Mutating a nanobody against a universal stress protein

The target is a universal stress protein, from a family associated with bacterial stress responses. Its site combines strand and loop backbone, available for hydrogen bonding, with hydrophobic helical surface and several acidic side chains.

Target sequence: MYKKIIVPVDLSATDKGEKILEKAKALLDPDGEIVLINVVEELPGYMAIDLPVDLIENAIKDAKAKLSDLKTKAGFKGSQEIRSGAPAREIIAAAEEHKADLIIIASHTPDFSNYFIGATADRVVRHAKCSVLVDR

Starting nanobody: QVKLQESGGGLVQPGGSLRLSCASSVPLSKFVLTGWYRQAPGKQRELVAGILIRGLQLYADSVKGRFTISRDDAKNTVFLQMNSLTTEDTAVYYCNAATPVNGIRIDYWGQGTQVTVSS

The predicted pose of the binder on its target:
Amino acid sequence: MYKKIIVPVDLSATDKGEKILEKAKALLDPDGEIVLINVVEELPGYMAIDLPVDLIENAIKDAKAKLSDLKTKAGFKGSQEIRSGAPAREIIAAAEEHKADLIIIASHTPDFSNYFIGATADRVVRHAKCSVLVDR
Amino acid sequence: QVKLQESGGGLVQPGGSLRLSCASSVPLSKFVLTGWYRQAPGKQRELVAGILIRGLQLYADSVKGRFTISRDDAKNTVFLQMNSLTTEDTAVYYCNAATPVNGIRIDYWGQGTQVTVSS
């Protein structure tokens, strides 16, 4: 059983996030905690040139609300956070910051999902300092 | 060659609903940002809603709570569900997709679809 599990989720597919969270709960010690995270892509200024200045901040606030709802629905002890940056780097950093002993990550999405999601899982497996479960 | 094709526009009464679709000739994973802009007569084109490649949804304040953006990666299609429409929503709606190329934002645009909200 594990004491601290990192669970990255894709907010466009919350039903998949619910299934991964059920697996995390099954692997969790009675006193254990789950850290639910979403990693958002940073937009360089040239990509955001015609966006209102507060648009991204409001979107992150909405993402935090979605994570909170998912935590409440799934019913686990722990926390949620939004991180910005490269997905694998931020997942690994969260695991180190929280002293996690497990990361559960999806290996890919089958629908025209691309190397990016597979590349994230590959990089996490290669570089994480704790156990990694790749959910298929 | 990227092509974006909108559908679903039309005439609707206030309080009604419409669903816009934007079909892409390439996988949506090719774009960092996809979404919808609109332009009413005499006004500047404005962002209505967007979705980032990892699913972060962006909404203009004027449509938040009424409009929902979504995507279906299997169909290469982005949707805009528009509920509780008012006459202020009357505009041409354009599908947009954006990707970086060598530090430059490259945009692709559909031809637009008219949405008219009137009694």

Every structure and binding outcome here is computed, not measured. Residues are numbered sequentially along each chain, not by an antibody scheme.

At the start, binder CDR2 lies near target V39 and V40, while CDR3 meets target Y46, M47 and D50. Mutations always refer to the binder. Each variant is made from the reference, the best design so far, and its mutations are kept only if it becomes the new reference.

The binder with R54H, L56F, G103Y and R105E is predicted to be a far weaker hit than the reference. No reliable pose emerges. R105 had formed a salt bridge with target D50, so a glutamate there plausibly brings repulsion, though the other mutations may contribute.

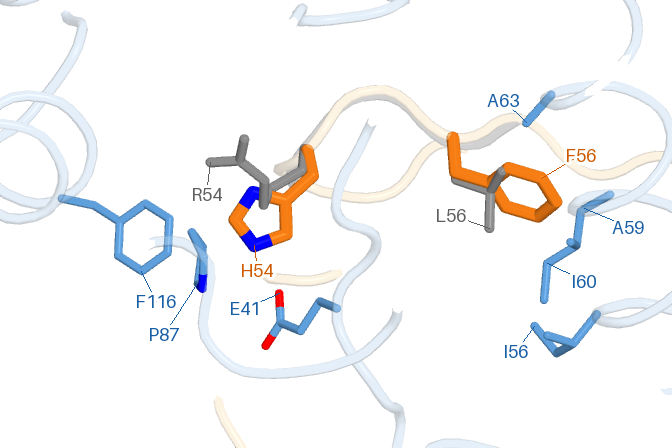
R54H and L56F laid onto the earlier pose near target E41, A59 and P87, with old side chains gray, new ones orange and target residues blue. These views use one predicted model apiece and draw its polar contacts as dashes; the description keeps to bonds found in a majority of the models.

In the R54W, T99F, R105Y variant, the predicted hold on the target is weaker. The pose is uncertain, but removing both arginines puts at risk R54's hydrogen bond to the target V39 backbone and R105's salt bridge.

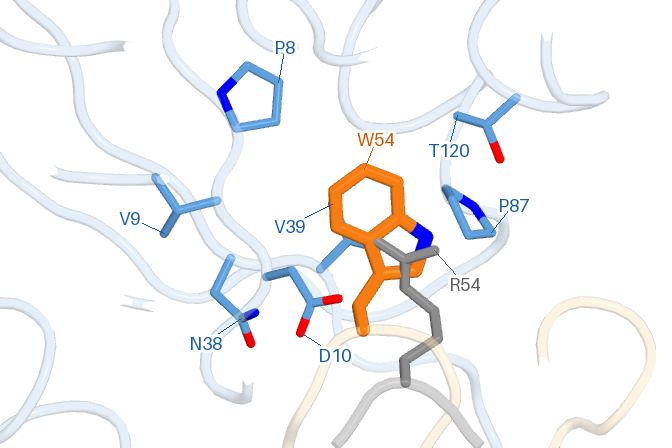
R54W beside target N38, V39 and P87.

Computed scoring places S29T, Q57F and P100G above the reference, and this variant replaces it. Position 57 trades a hydrogen bond to target K66 for packing against target S12, and binder L56 gains target I60. These contacts may outweigh G100's looser fit against target Y46 and M47. T29 makes no lasting contact.

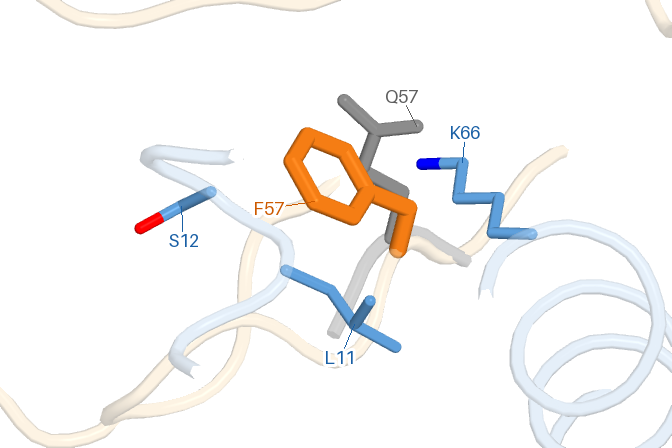
Q57F with target L11, S12 and K66.

With V32P, I53G, F57P and G100P, the binder is a stronger predicted hit and becomes the reference. P57 lies against target L11 as well as S12, and the restored P100 again rests on target Y46 and M47. P32 keeps the contact with target M47, while binder L33 gains target L43, M47 and L51. Proline restricts a backbone and glycine frees it, so the loops may settle better, but no mutation can be credited alone.

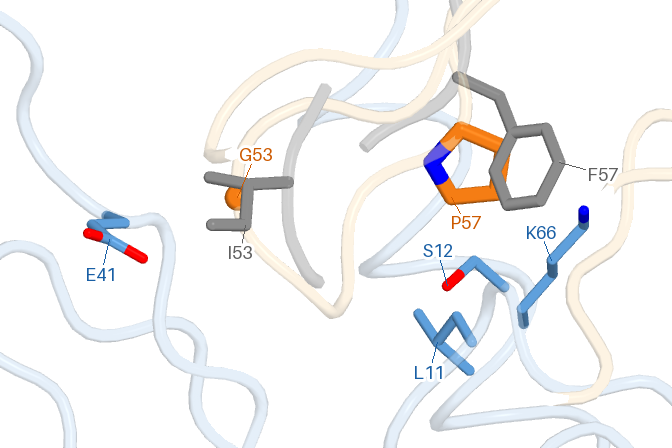
F57P and I53G with target L11, S12 and E41.

The modelled hold is much weaker with L56M, L58Y and Y59R. The pose shifts, and M56 keeps target A59 but loses V40 and I60. Y58 still finds hydrophobic partners, yet CDR2 loses hydrogen bonds to target L11 and S12. The original leucines may seat the loop better.

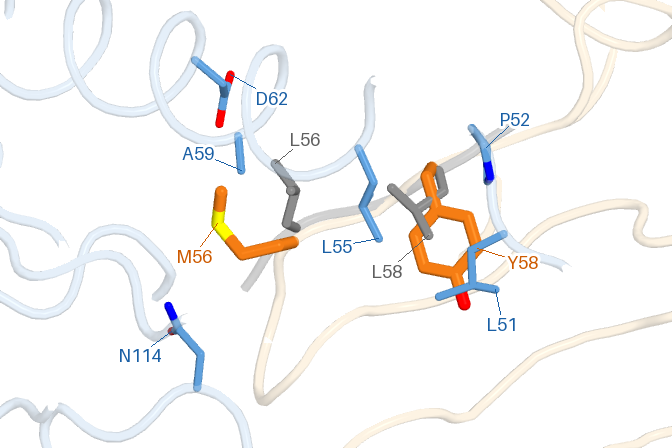
L56M and L58Y near target L51, L55 and A59, with the old binder laid onto the new pose.

I104W with R105K scores far below the reference in the prediction. R105 had lain against target Y46 and M47, bonded to the M47 backbone and paired with D50. In the shifted pose K105 does none of this, and W104 only grazes target E41. Keeping the positive charge does not preserve the interface here.

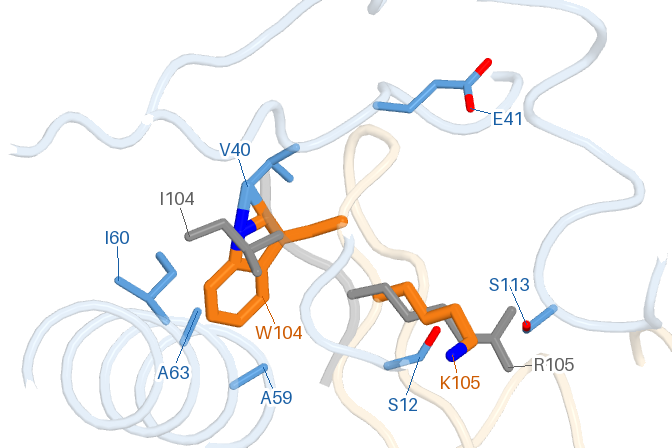
R105K and I104W near target S12, E41 and S113, with the old binder laid onto the new pose.

The binder carrying P32F, G55F and L56V is a far weaker predicted hit. Its placement is unresolved. G55 had hydrogen-bonded through its backbone to target L11 and N38, an approach that a phenyl ring might obstruct, and valine has less reach than L56.

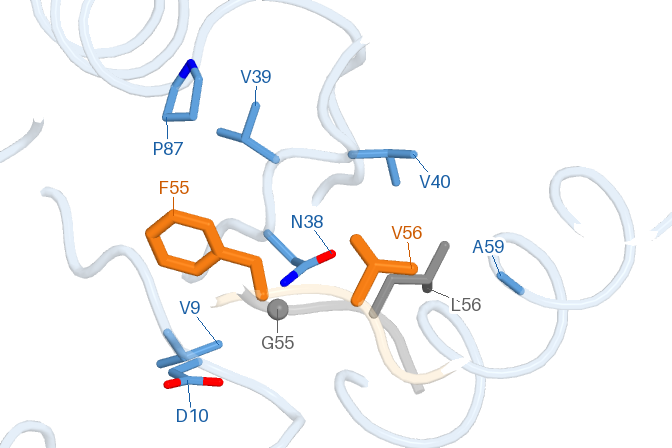
G55F and L56V among target D10, N38, V40 and A59.

In the G53D, L56Y, I104F variant, the computed hold is much weaker. Without a dependable pose, causes are conjecture: D53 would bring negative charge near target E41, and tyrosine may be too large for L56's place among target V40, A59 and I60.

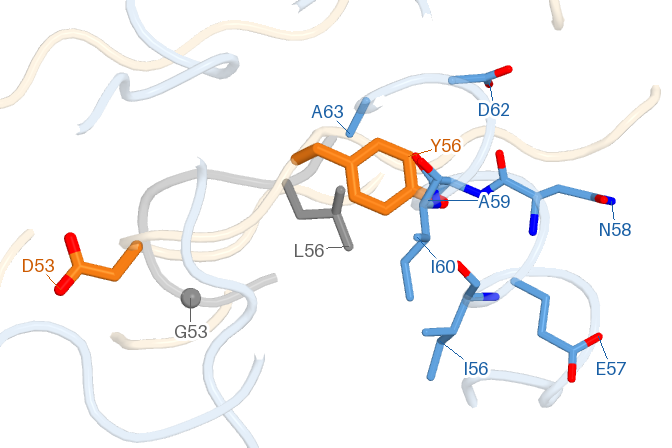
L56Y and G53D laid onto the earlier pose near target I56, A59 and I60.

The prediction puts G53D, L58V, T99V and G103T far below the reference. Again no pose is trustworthy. D53 recurs, and shortening L58 could loosen its contact with target L51, L55 and A59.

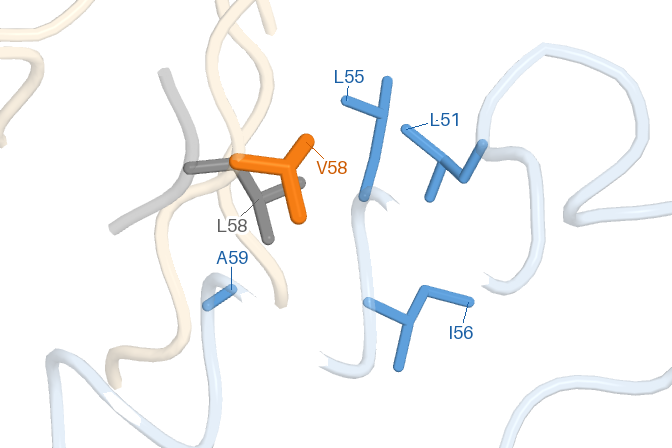
L58V with target L51, L55 and A59.

With T29S, K30S, G55S and T99S, the predicted hit is comparable to the reference, which stays. S55 hydrogen-bonds to the target V39 backbone in place of glycine's bonds to target L11 and N38. Binder R54 gains a salt bridge with target E41, but binder L33 loses target L43 and L51. Gains and losses appear to cancel.

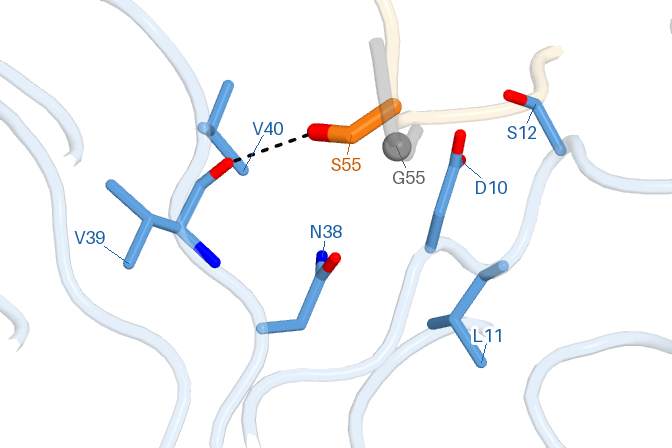
G55S with target L11, N38 and V39.

With T34L and G55T, the expected hold is stronger, and this variant becomes the reference. T55 lies against target D10 and hydrogen-bonds to N38 and the backbones of S12 and V39. Nearby, binder G53 gains a backbone bond with target E41, and binder R54 settles against that glutamate. Threonine offers a hydroxyl for bonding and a methyl for packing, making it the likelier contributor, although L34 could act indirectly without touching the target.

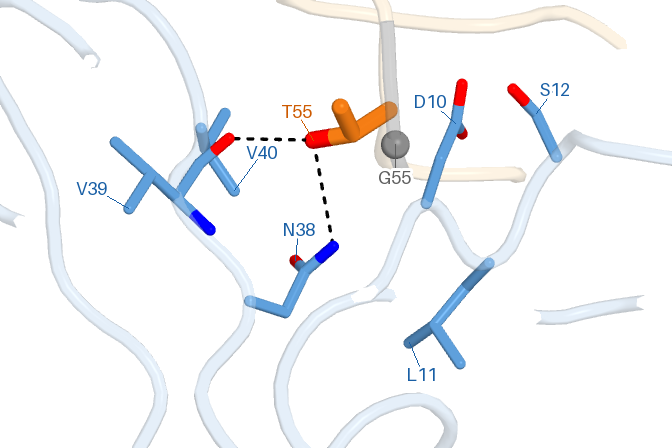
G55T with target D10, S12, N38 and V39.

Computed scoring places G53L, R54K, Y59A and R105L far below the reference. No credible pose results. Leucine cannot reproduce R105's salt bridge with target D50, and the changes at 53 and 54 may disturb the contacts with target E41.

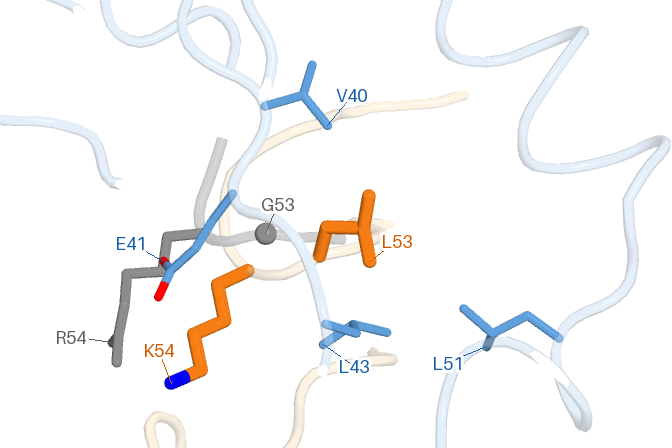
G53L and R54K near target V40, E41 and L43.

The binder with T55Y, Y59V and I104L is predicted to be a much weaker hit. Y55 reaches target P87 and keeps D10 and N38, but loses the bonds to S12 and V39, while binder G53 loses its bond to target E41. Positions 59 and 104 stay peripheral, pointing to the bulky ring as the likely problem.

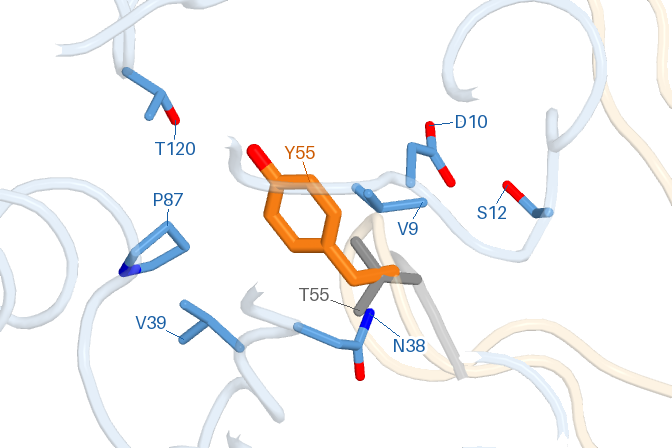
T55Y with target D10, N38, V39 and P87.

In the L56I, G103F, R105Y variant, the modelled hold is far weaker. I56 exchanges target I60 for A63, and F103 finds no stable partner. Y105 lies against target P44 and I49, giving up M47 and D50, and binder Y37 also loses its bond to D50. The new packing seems a poor substitute for these polar links.

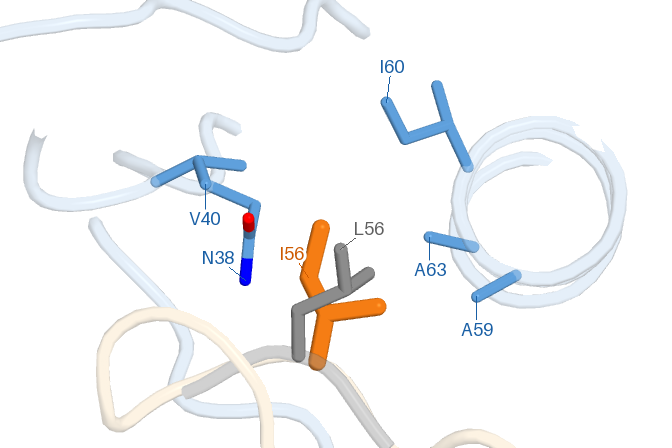
L56I with target V40, A59, I60 and A63.

I51V with L56I falls far below the reference in the prediction. V51 keeps target S12, while I56 again trades target I60 for A63. Binder G53 loses its bond to target E41, and binder L58 loses target L51. Isoleucine branches closer to the backbone than leucine, which may be enough to displace its neighbors.

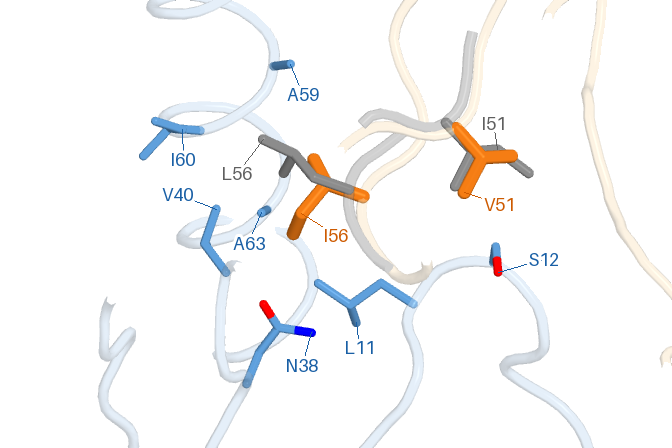
L56I and I51V with target S12, V40, I60 and A63.

With P100F and G103L, the binder is a far weaker predicted hit. Both new side chains meet target P44, but position 100 leaves target Y46 and M47. Binder R105 loses its bond to the M47 backbone, and binder Y37 its bond to D50, suggesting that the added bulk unseats CDR3.

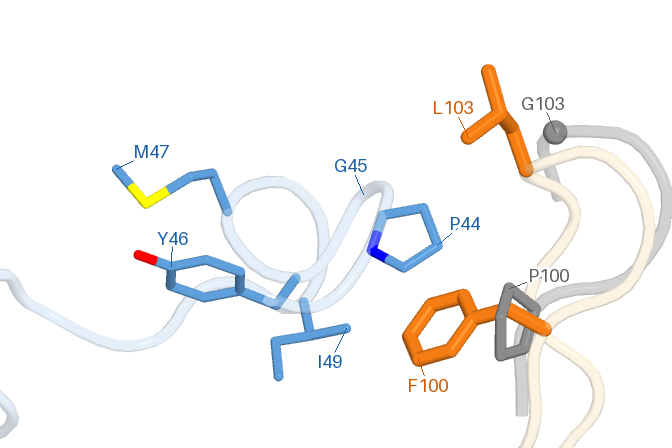
P100F and G103L with target P44, Y46 and M47.

The computed hold is weaker with L33V and R54I. V33 still touches target M47. I54 retains the backbone bond to target S12 and the packing against E41 but cannot form the salt bridge, a plausible cause alongside binder L58's loss of target L51.

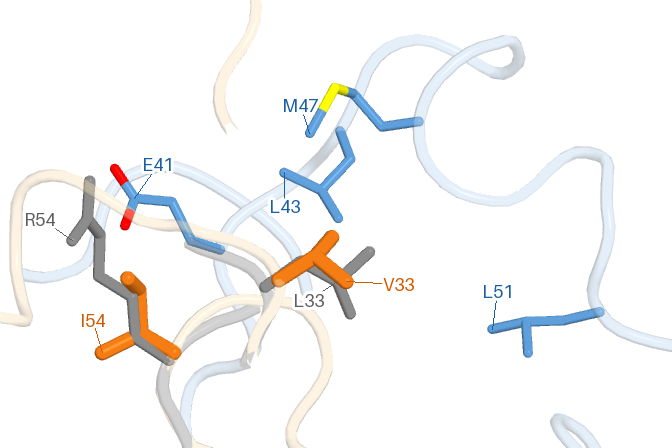
R54I and L33V with target E41, M47 and L51.

Predicted scoring places P32I with I51L far below the reference. The mutated positions keep their partners, target L43 and S12 respectively, so their own contacts explain little. The damage appears elsewhere: binder G53 loses its bond to target E41, and binder T55 its bonds to target S12 and N38.

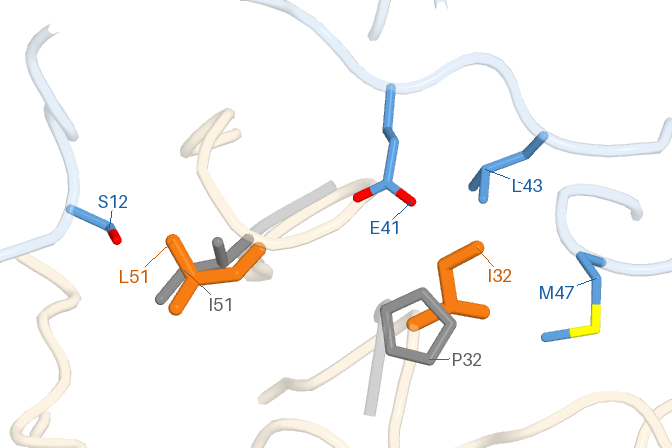
P32I and I51L with target S12, L43 and M47.

The best design is therefore the T34L, G55T variant, which carries S29T, V32P, T34L, I53G, G55T and Q57P relative to the start. It is predicted to bind far better than the starting nanobody, with a confidently modelled interface.

Final sequence: QVKLQESGGGLVQPGGSLRLSCASSVPLTKFPLLGWYRQAPGKQRELVAGILGRTLPLYADSVKGRFTISRDDAKNTVFLQMNSLTTEDTAVYYCNAATPVNGIRIDYWGQGTQVTVSS

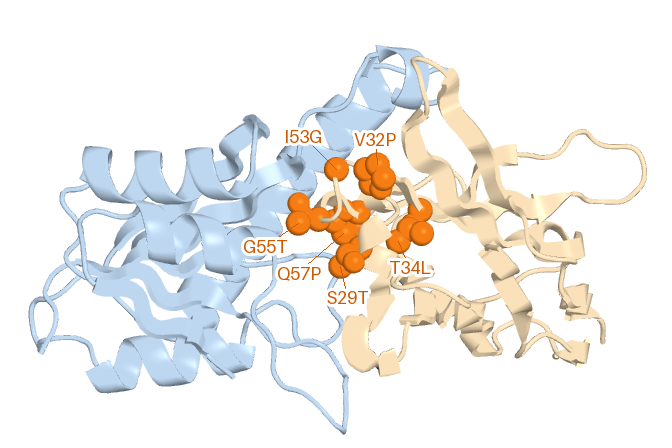
The final complex, with the target pale blue, the binder pale orange and side chains that differ from the start as orange spheres.

The predictions favor a CDR2 fitted closely to the target's backbone: glycine at 53 beside target E41, arginine at 54 to pair with that glutamate, and a small hydroxyl-bearing residue at 55, preferably threonine, for target S12, N38 and V39. Hydrophobic contacts follow, with leucine at 56 against target V40, A59 and I60, proline at 57 against target L11 and S12, and leucine at 58 against target L51 and L55. At the other patch, binder P32, L33 and P100 cover target L43, Y46 and M47, while binder R105 and Y37 engage target D50.

The predictions disfavor aromatic bulk at 55 or 100, acidic residues facing target E41 or D50, and replacement of L56 or R105, even with similar side chains. Because these mutations came in groups, each preference is an inference, but extra hydrophobic contact repeatedly fails to make up for lost hydrogen bonds and salt bridges.